Scientist: How does a binder grip a surface where greasy side chains lie among charged ones, when burying the first is rewarded and stripping water from the second is costly? The target is a DUF11 domain-containing protein from Moraxella, and the binder is a nanobody, numbered sequentially rather than by an antibody scheme.

Target: MRLRSALLATLAMTAASAQAMLPTPENPQLTEATEQQVAAPKIDTKLNAFVVRKDETGAEKLELLTVGASVAKGEIVEYQGLFTNQDTNRVRSMNATLNIPEGVELVGDVSPAIVKASIDGNRFVHMPIRATLNGQTQQLPLSYYKALRWTIEDLGIGATAVVKYRAQVK

Starting nanobody: QLQLVESGGGLVQAGGSLRLSCTASGSVDVMGWFRQGPGKEREFVASIDWSTGTTYYADSVKGRFTISRDNAKNTLYLQMNSLKSEDTAVYYCAAYPSDDDEDDELHWGKGTRVTVSS

Predicted structure:
Amino acid sequence: MRLRSALLATLAMTAASAQAMLPTPENPQLTEATEQQVAAPKIDTKLNAFVVRKDETGAEKLELLTVGASVAKGEIVEYQGLFTNQDTNRVRSMNATLNIPEGVELVGDVSPAIVKASIDGNRFVHMPIRATLNGQTQQLPLSYYKALRWTIEDLGIGATAVVKYRAQVK
Amino acid sequence: QLQLVESGGGLVQAGGSLRLSCTASGSVDVMGWFRQGPGKEREFVASIDWSTGTTYYADSVKGRFTISRDNAKNTLYLQMNSLKSEDTAVYYCAAYPSDDDEDDELHWGKGTRVTVSS
């Protein structure tokens, strides 16, 4: 039980300046690599982004966010990170990190629900993040969150783990 | 209870430099700086892992600001160079105490005002 491999699969994410263009499958932003691993596992990563719309019946419809797509302030985007084990061995434990781009604000629908969050992209604590303000402990508003990190256990050869969240366009 | 005391704020002309300090009253795991400009939400500026010295920066300040620490004085620094009017804000020191990494509460200082005049 305590034999966790501290294997970190750090995803490199190219930080993009906020210019009204959000990360999309054709223009993805991934977590920037922060450490070098001598024998890091081969993890294939993919970011999908969808605009959450409602059809005329009120049902949700996820529309793939492509390059050139128009996304208005206040619209909801769902980001899905897909982490596929392309190694020849099972991955016992790894971290999957998704950044929350500066053009959006976390609003919820975080899956899996057990997750750590960060306000600086470095220190991760279990969500919800708490803060001491004016001598009182409160939950930090989701607008402070800059990244989410899940621990993925026992990812089999060729298996894909999916993590996701929803954010609102600022 | 962890106490954070900022100093070094002031009025400076665009293109100038300023150095902020924050002294912590107890042990910390991570310290950093946030800022809040007029009519804006508080935003992350930079942080440093206290044991390793690893640093992280917001894109808007990379190359202009340098975060550092002095472990012996338990003091965090922010060297701000090439200041722009957009850097005008109240700067808040923030820290996680070193007692518990999973349930740590973020602690804030009272802030120090930086005004960048054109």

Colleague: Every structure and every effect on binding we discuss is computed, not measured.

Scientist: Take the binder edits S47->F, D100->S and L106->F together. What happens?

Colleague: The starting design, our baseline, has no reliable placement on the target, so its contacts are unknown. Predicted binding is reduced. The mutant cannot be placed either, which leaves the cause open.

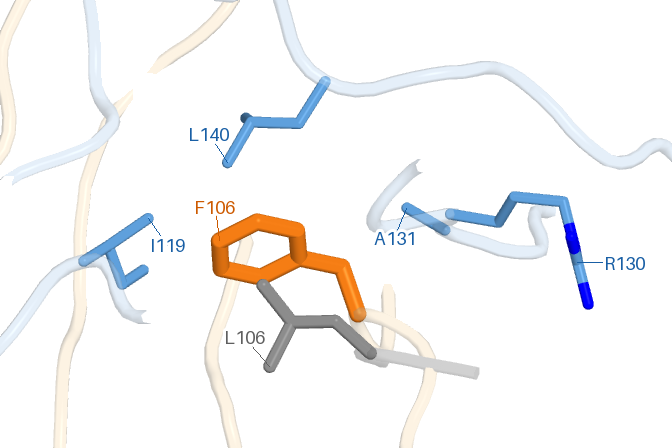
Binder edit L106->F, with the old side chain gray, the new one orange, and target I119, R130, A131 and L140 blue. Only one of the repeated predictions is pictured each time, with dashes for its possible hydrogen bonds; the text goes by what most predictions agree on, which may be fewer bonds.

Scientist: What about Y96->I, E102->Q and D103->E?

Colleague: This mutant is inferior by the score. It gives up an aromatic ring and a negative charge, but there is no dependable pose to connect either to the result.

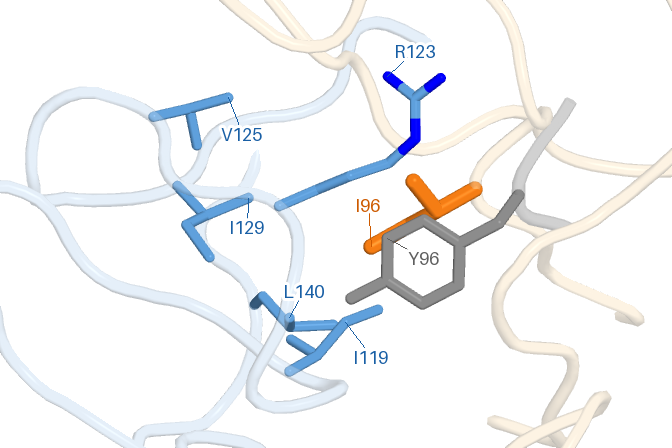
Y96->I with target I119, R123, V125, I129 and L140.

Scientist: And L106->H alone?

Colleague: That is computed to be unfavorable. The pose stays uncertain, though histidine is more polar than leucine, so this position may prefer a hydrophobic side chain.

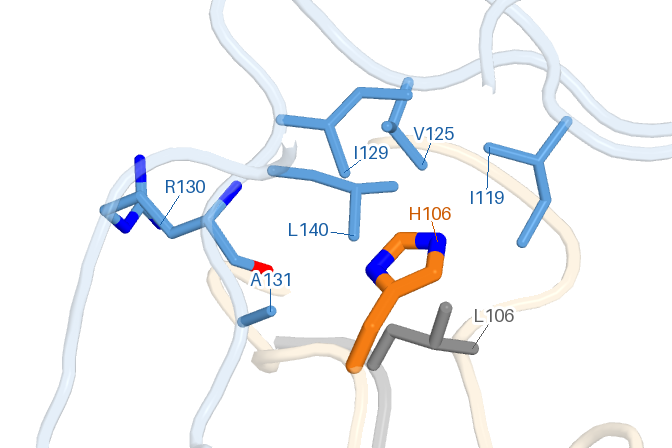
L106->H with target residues including I119, A131 and L140.

Scientist: How do D29->N, Y56->W and L106->S fare?

Colleague: By the model, the mutant is less likely to bind. Another polar replacement for leucine fits the same idea, but with three edits and no trustworthy contacts, the evidence is thin.

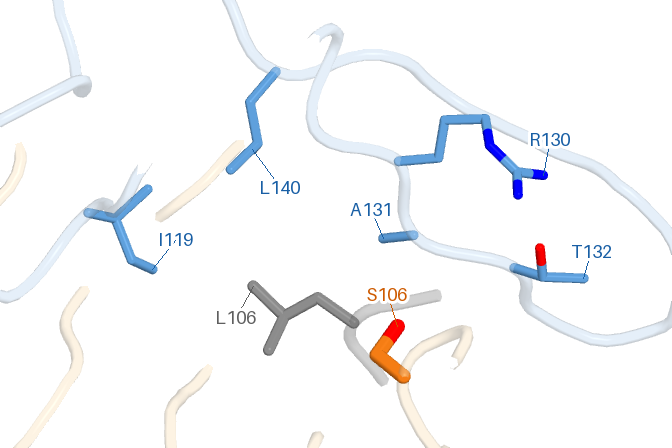
L106->S with target I119, R130, A131, T132 and L140.

Scientist: Suppose L106->S comes with D101->E and E105->W instead.

Colleague: Predicted binding is again reduced, and the placement is unresolved. The shared serine is a suspect, although the bulky tryptophan or the longer acid could contribute.

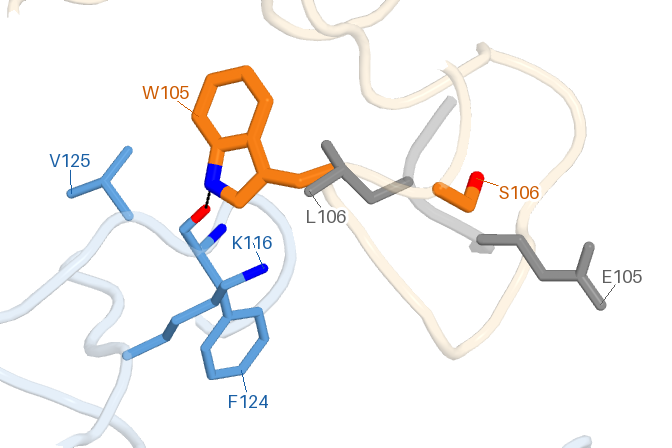
E105->W and L106->S, with the old binder laid onto the new pose, beside target K116, F124 and V125.

Scientist: What does S47->L do by itself?

Colleague: It is inferior by the score, so the start remains the baseline. No reliable contacts explain why; perhaps the position needs serine's small size or its hydroxyl.

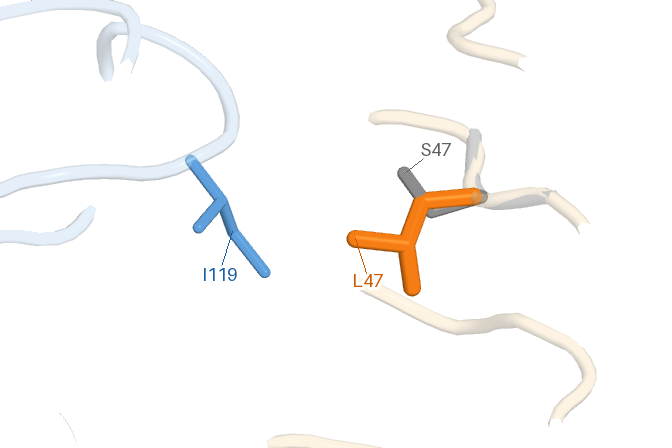
S47->L, with the old binder laid onto the new pose, beside target I119.

Scientist: And D29->S, E102->D and D103->V?

Colleague: Predicted binding is improved, and this mutant becomes the baseline. It has a credible pose, in which binder S29 hydrogen-bonds to target R123, while binder D102 and V103 make no persistent contact. The hydrogen bond may help, as may shedding two negative charges from an acidic binder, but the edits' contributions cannot be separated.

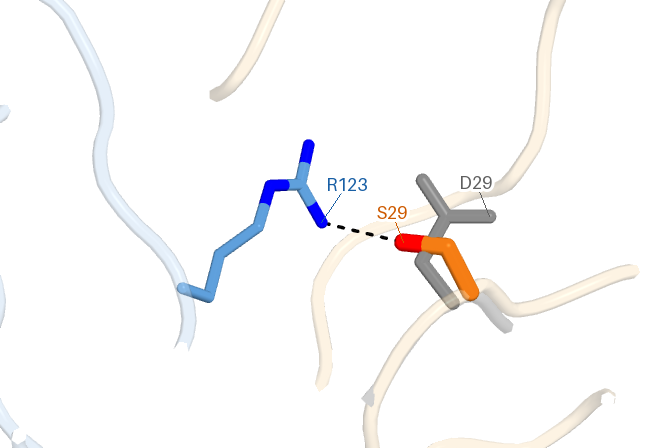
D29->S with target R123.

Scientist: From there, what about Y56->E, D104->G and L106->G?

Colleague: Binder Y56 rests against target N122 and hydrogen-bonds to it. Binder D104 forms a salt bridge with target R123 and touches V125. Binder L106 packs against target I119 and A131, and its backbone hydrogen-bonds to the backbone of target R130 and T132.

The mutant is computed to be strongly unfavorable, and its pose becomes uncertain. Glycine offers neither charge nor packing, and two of them probably loosen the loop that pairs with the target's backbone. Losing the tyrosine may add to the cost.

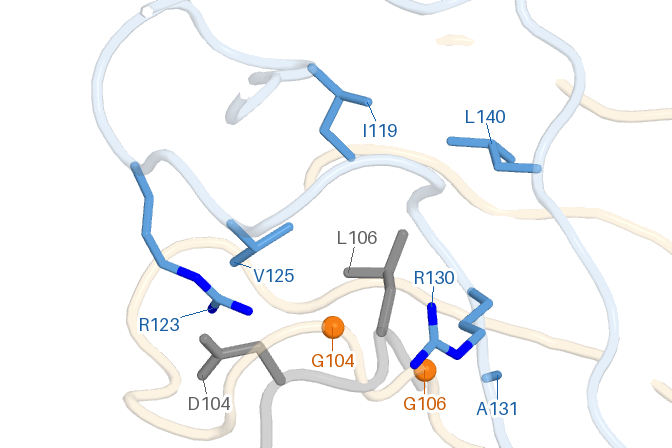
L106->G and D104->G with target residues including I119, R123, V125 and A131.

Scientist: How about E105->Y with L106->N?

Colleague: Binder E105 lies against target R130, A131 and T137 and hydrogen-bonds to T132 and T137, while binder L106 covers target I119 and A131. This mutant is far less likely to bind, by the model, and has no clear placement. Asparagine could in principle keep the backbone bonds, but its amide seems a poor match for that nonpolar patch. The tyrosine's share is unknown.

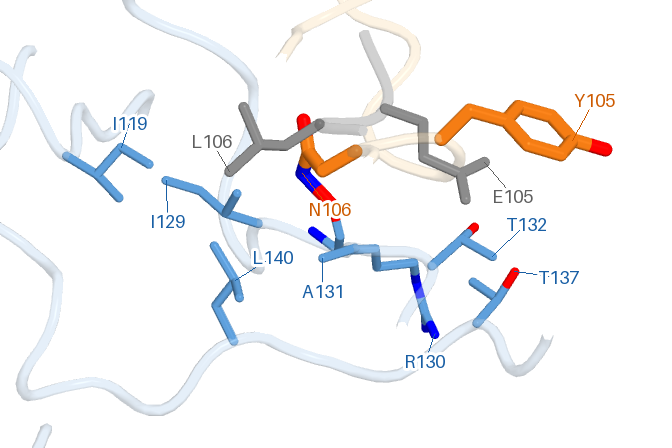
E105->Y and L106->N with target residues including I119, R130, A131 and T137.

Scientist: What do T54->S and T55->P do?

Colleague: Neither threonine touches the target consistently. Predicted binding is greatly reduced, with no reliable pose, and the contacts don't explain it. Proline restricts the backbone and removes an amide hydrogen, so it might disturb the nanobody's own structure.

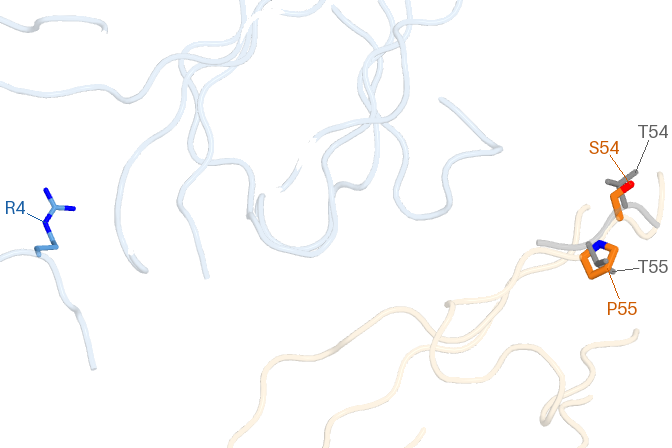
T54->S and T55->P with target R4.

Scientist: Consider S47->R, Y56->R and D104->F.

Colleague: Binder S47 touches and hydrogen-bonds to target D120, while binder Y56 engages target N122, and binder D104 meets target R123 and V125. The combination is far inferior by the score and cannot be placed with confidence. Arginine might seem a natural partner for target D120, but it may not fit where serine does, consistent with the leucine and phenylalanine mutants at 47. Phenylalanine at 104 also cannot form the salt bridge.

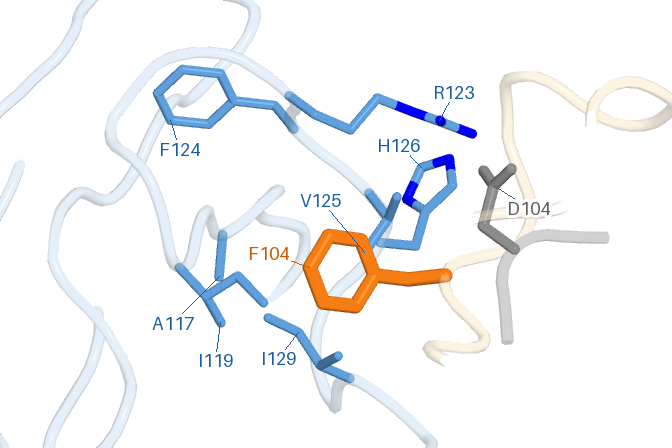
D104->F, with the mutant laid onto the baseline's pose, among target residues including R123 and V125.

Scientist: And E105->I alone?

Colleague: The glutamate lies along target R130, A131 and T137, with hydrogen bonds to T132 and T137. Replacing it is computed to be favorable, and I105 joins the baseline. Isoleucine keeps the packing without those hydrogen bonds, and binder H107 now touches target T132. The likely lesson is that the bonds do not repay the cost of partly burying a charge.

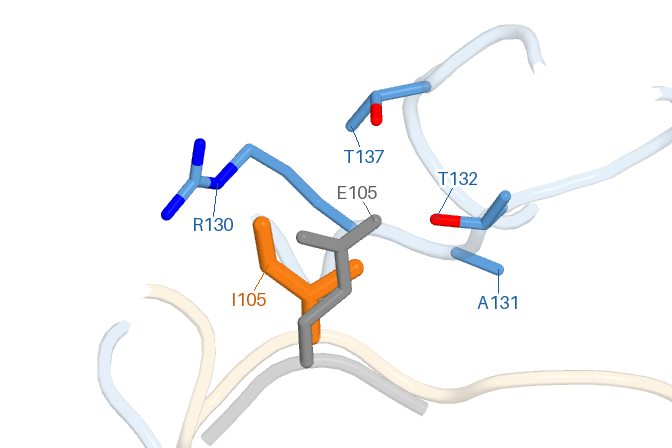
E105->I with target R130, A131, T132 and T137.

Scientist: What about Y96->G, I105->L and H107->T?

Colleague: Binder Y96 leans on target R123 and V125, binder I105 on target R130, A131 and T137, and binder H107 on target T132. Predicted binding is sharply reduced, and no dependable pose remains. Deleting the tyrosine ring is the most drastic change and plausibly leaves a gap, but this mutant cannot convict any one edit.

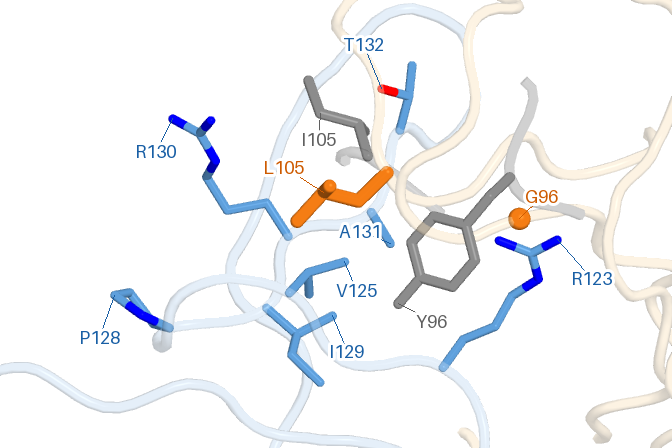
I105->L and Y96->G with target residues including R123, V125, R130 and A131.

Scientist: How does S47->H with I105->W compare?

Colleague: The serine hydrogen-bonds to target D120, and the isoleucine sits against target R130, A131 and T137. The model makes this mutant much less likely to bind and leaves its position unsettled. Both edits add bulky rings, so crowding at either site is plausible.

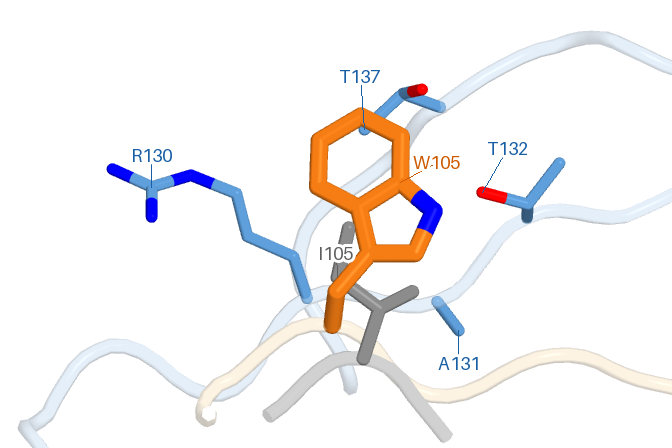
I105->W with target R130, A131, T132 and T137.

Scientist: And Y56->Q with I105->L?

Colleague: The tyrosine both touches and hydrogen-bonds to target N122, and the isoleucine has the packing just described. The pair is superior by the score, and both edits enter the baseline. Binder Q56 still touches target N122, without the hydrogen bond. Binder L105 meets target R130, A131 and now T132 in place of T137, and binder D102 gains a salt bridge to target R130. Leucine's different branching may let the loop settle closer to that arginine, though glutamine could share the credit.

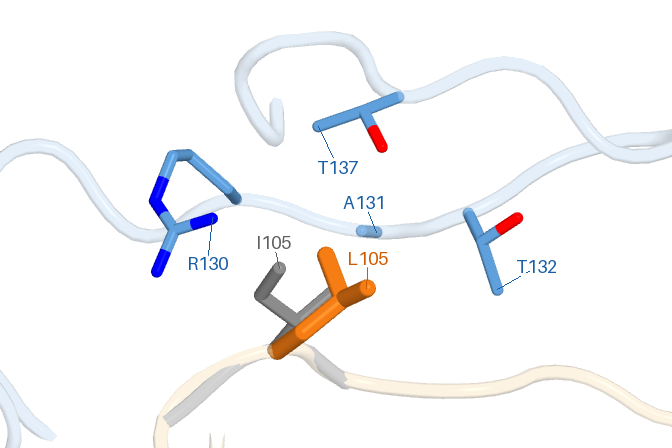
I105->L with target R130, A131, T132 and T137.

Scientist: What happens with L105->E in that setting?

Colleague: The leucine rests on target R130, A131 and T132. Exchanging it is computed to be highly unfavorable. Glutamate packs against target R130, A131 and T137 and regains its hydrogen bonds to T132 and T137, yet the salt bridge from binder D102 to target R130 disappears. Desolvating the carboxylate is probably costly, and it may also repel the nearby aspartate. Extra hydrogen bonds need not mean better predicted binding.

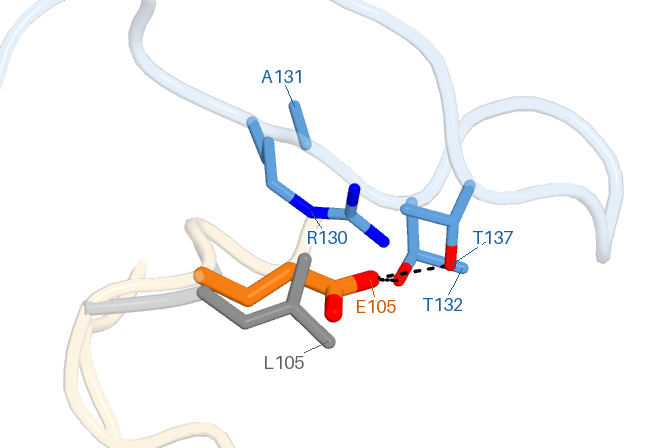
L105->E with target R130, A131, T132 and T137.

Scientist: Where does that leave the ranking?

Colleague: The best design carries D29->S, Y56->Q, E102->D, D103->V and E105->L. Its predicted binding is greatly improved over the start, and its interface is modelled with confidence.

Best design: QLQLVESGGGLVQAGGSLRLSCTASGSVSVMGWFRQGPGKEREFVASIDWSTGTTQYADSVKGRFTISRDNAKNTLYLQMNSLKSEDTAVYYCAAYPSDDDDVDLLHWGKGTRVTVSS

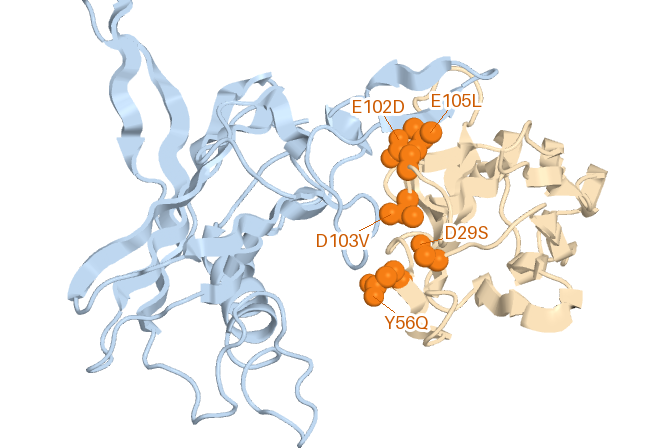
The whole complex, with the target pale blue, the binder pale orange and the side chains that differ from the start as orange spheres.

Scientist: So what does this target want from a binder?

Colleague: The predictions favor a loop that pairs its backbone with the target strand at R130 and T132 and presents medium-sized aliphatic side chains there. Binder 105 does better as leucine or isoleucine than as glutamate. Binder L106 covers target I119, A131 and L140, and every mutant replacing it ranks lower, though only histidine appears alone.

Around that core, they favor acids with a positive partner: binder D104 with target R123, and binder D102 with target R130. Target R123 also hydrogen-bonds to binder S29 and the backbone of binder V103, and lies against binder V30 and Y96. A small hydroxyl side chain at binder 47 suits target D120, and glutamine serves at binder 56 beside target N122. Binder F34, R42, F44 and W108 add packing around target I119, D120, L140, Y144 and K146, but no mutant probes them. Nor does any address the like charges where binder E41 nears target E105 and binder D59 nears target E102.

The predictions argue against an acid at binder 105, a polar residue at 106 and bulk at 47. With less certainty, because those edits come in groups, they also disfavor large rings at 105, glycine at 96, 104 or 106, and proline at 55.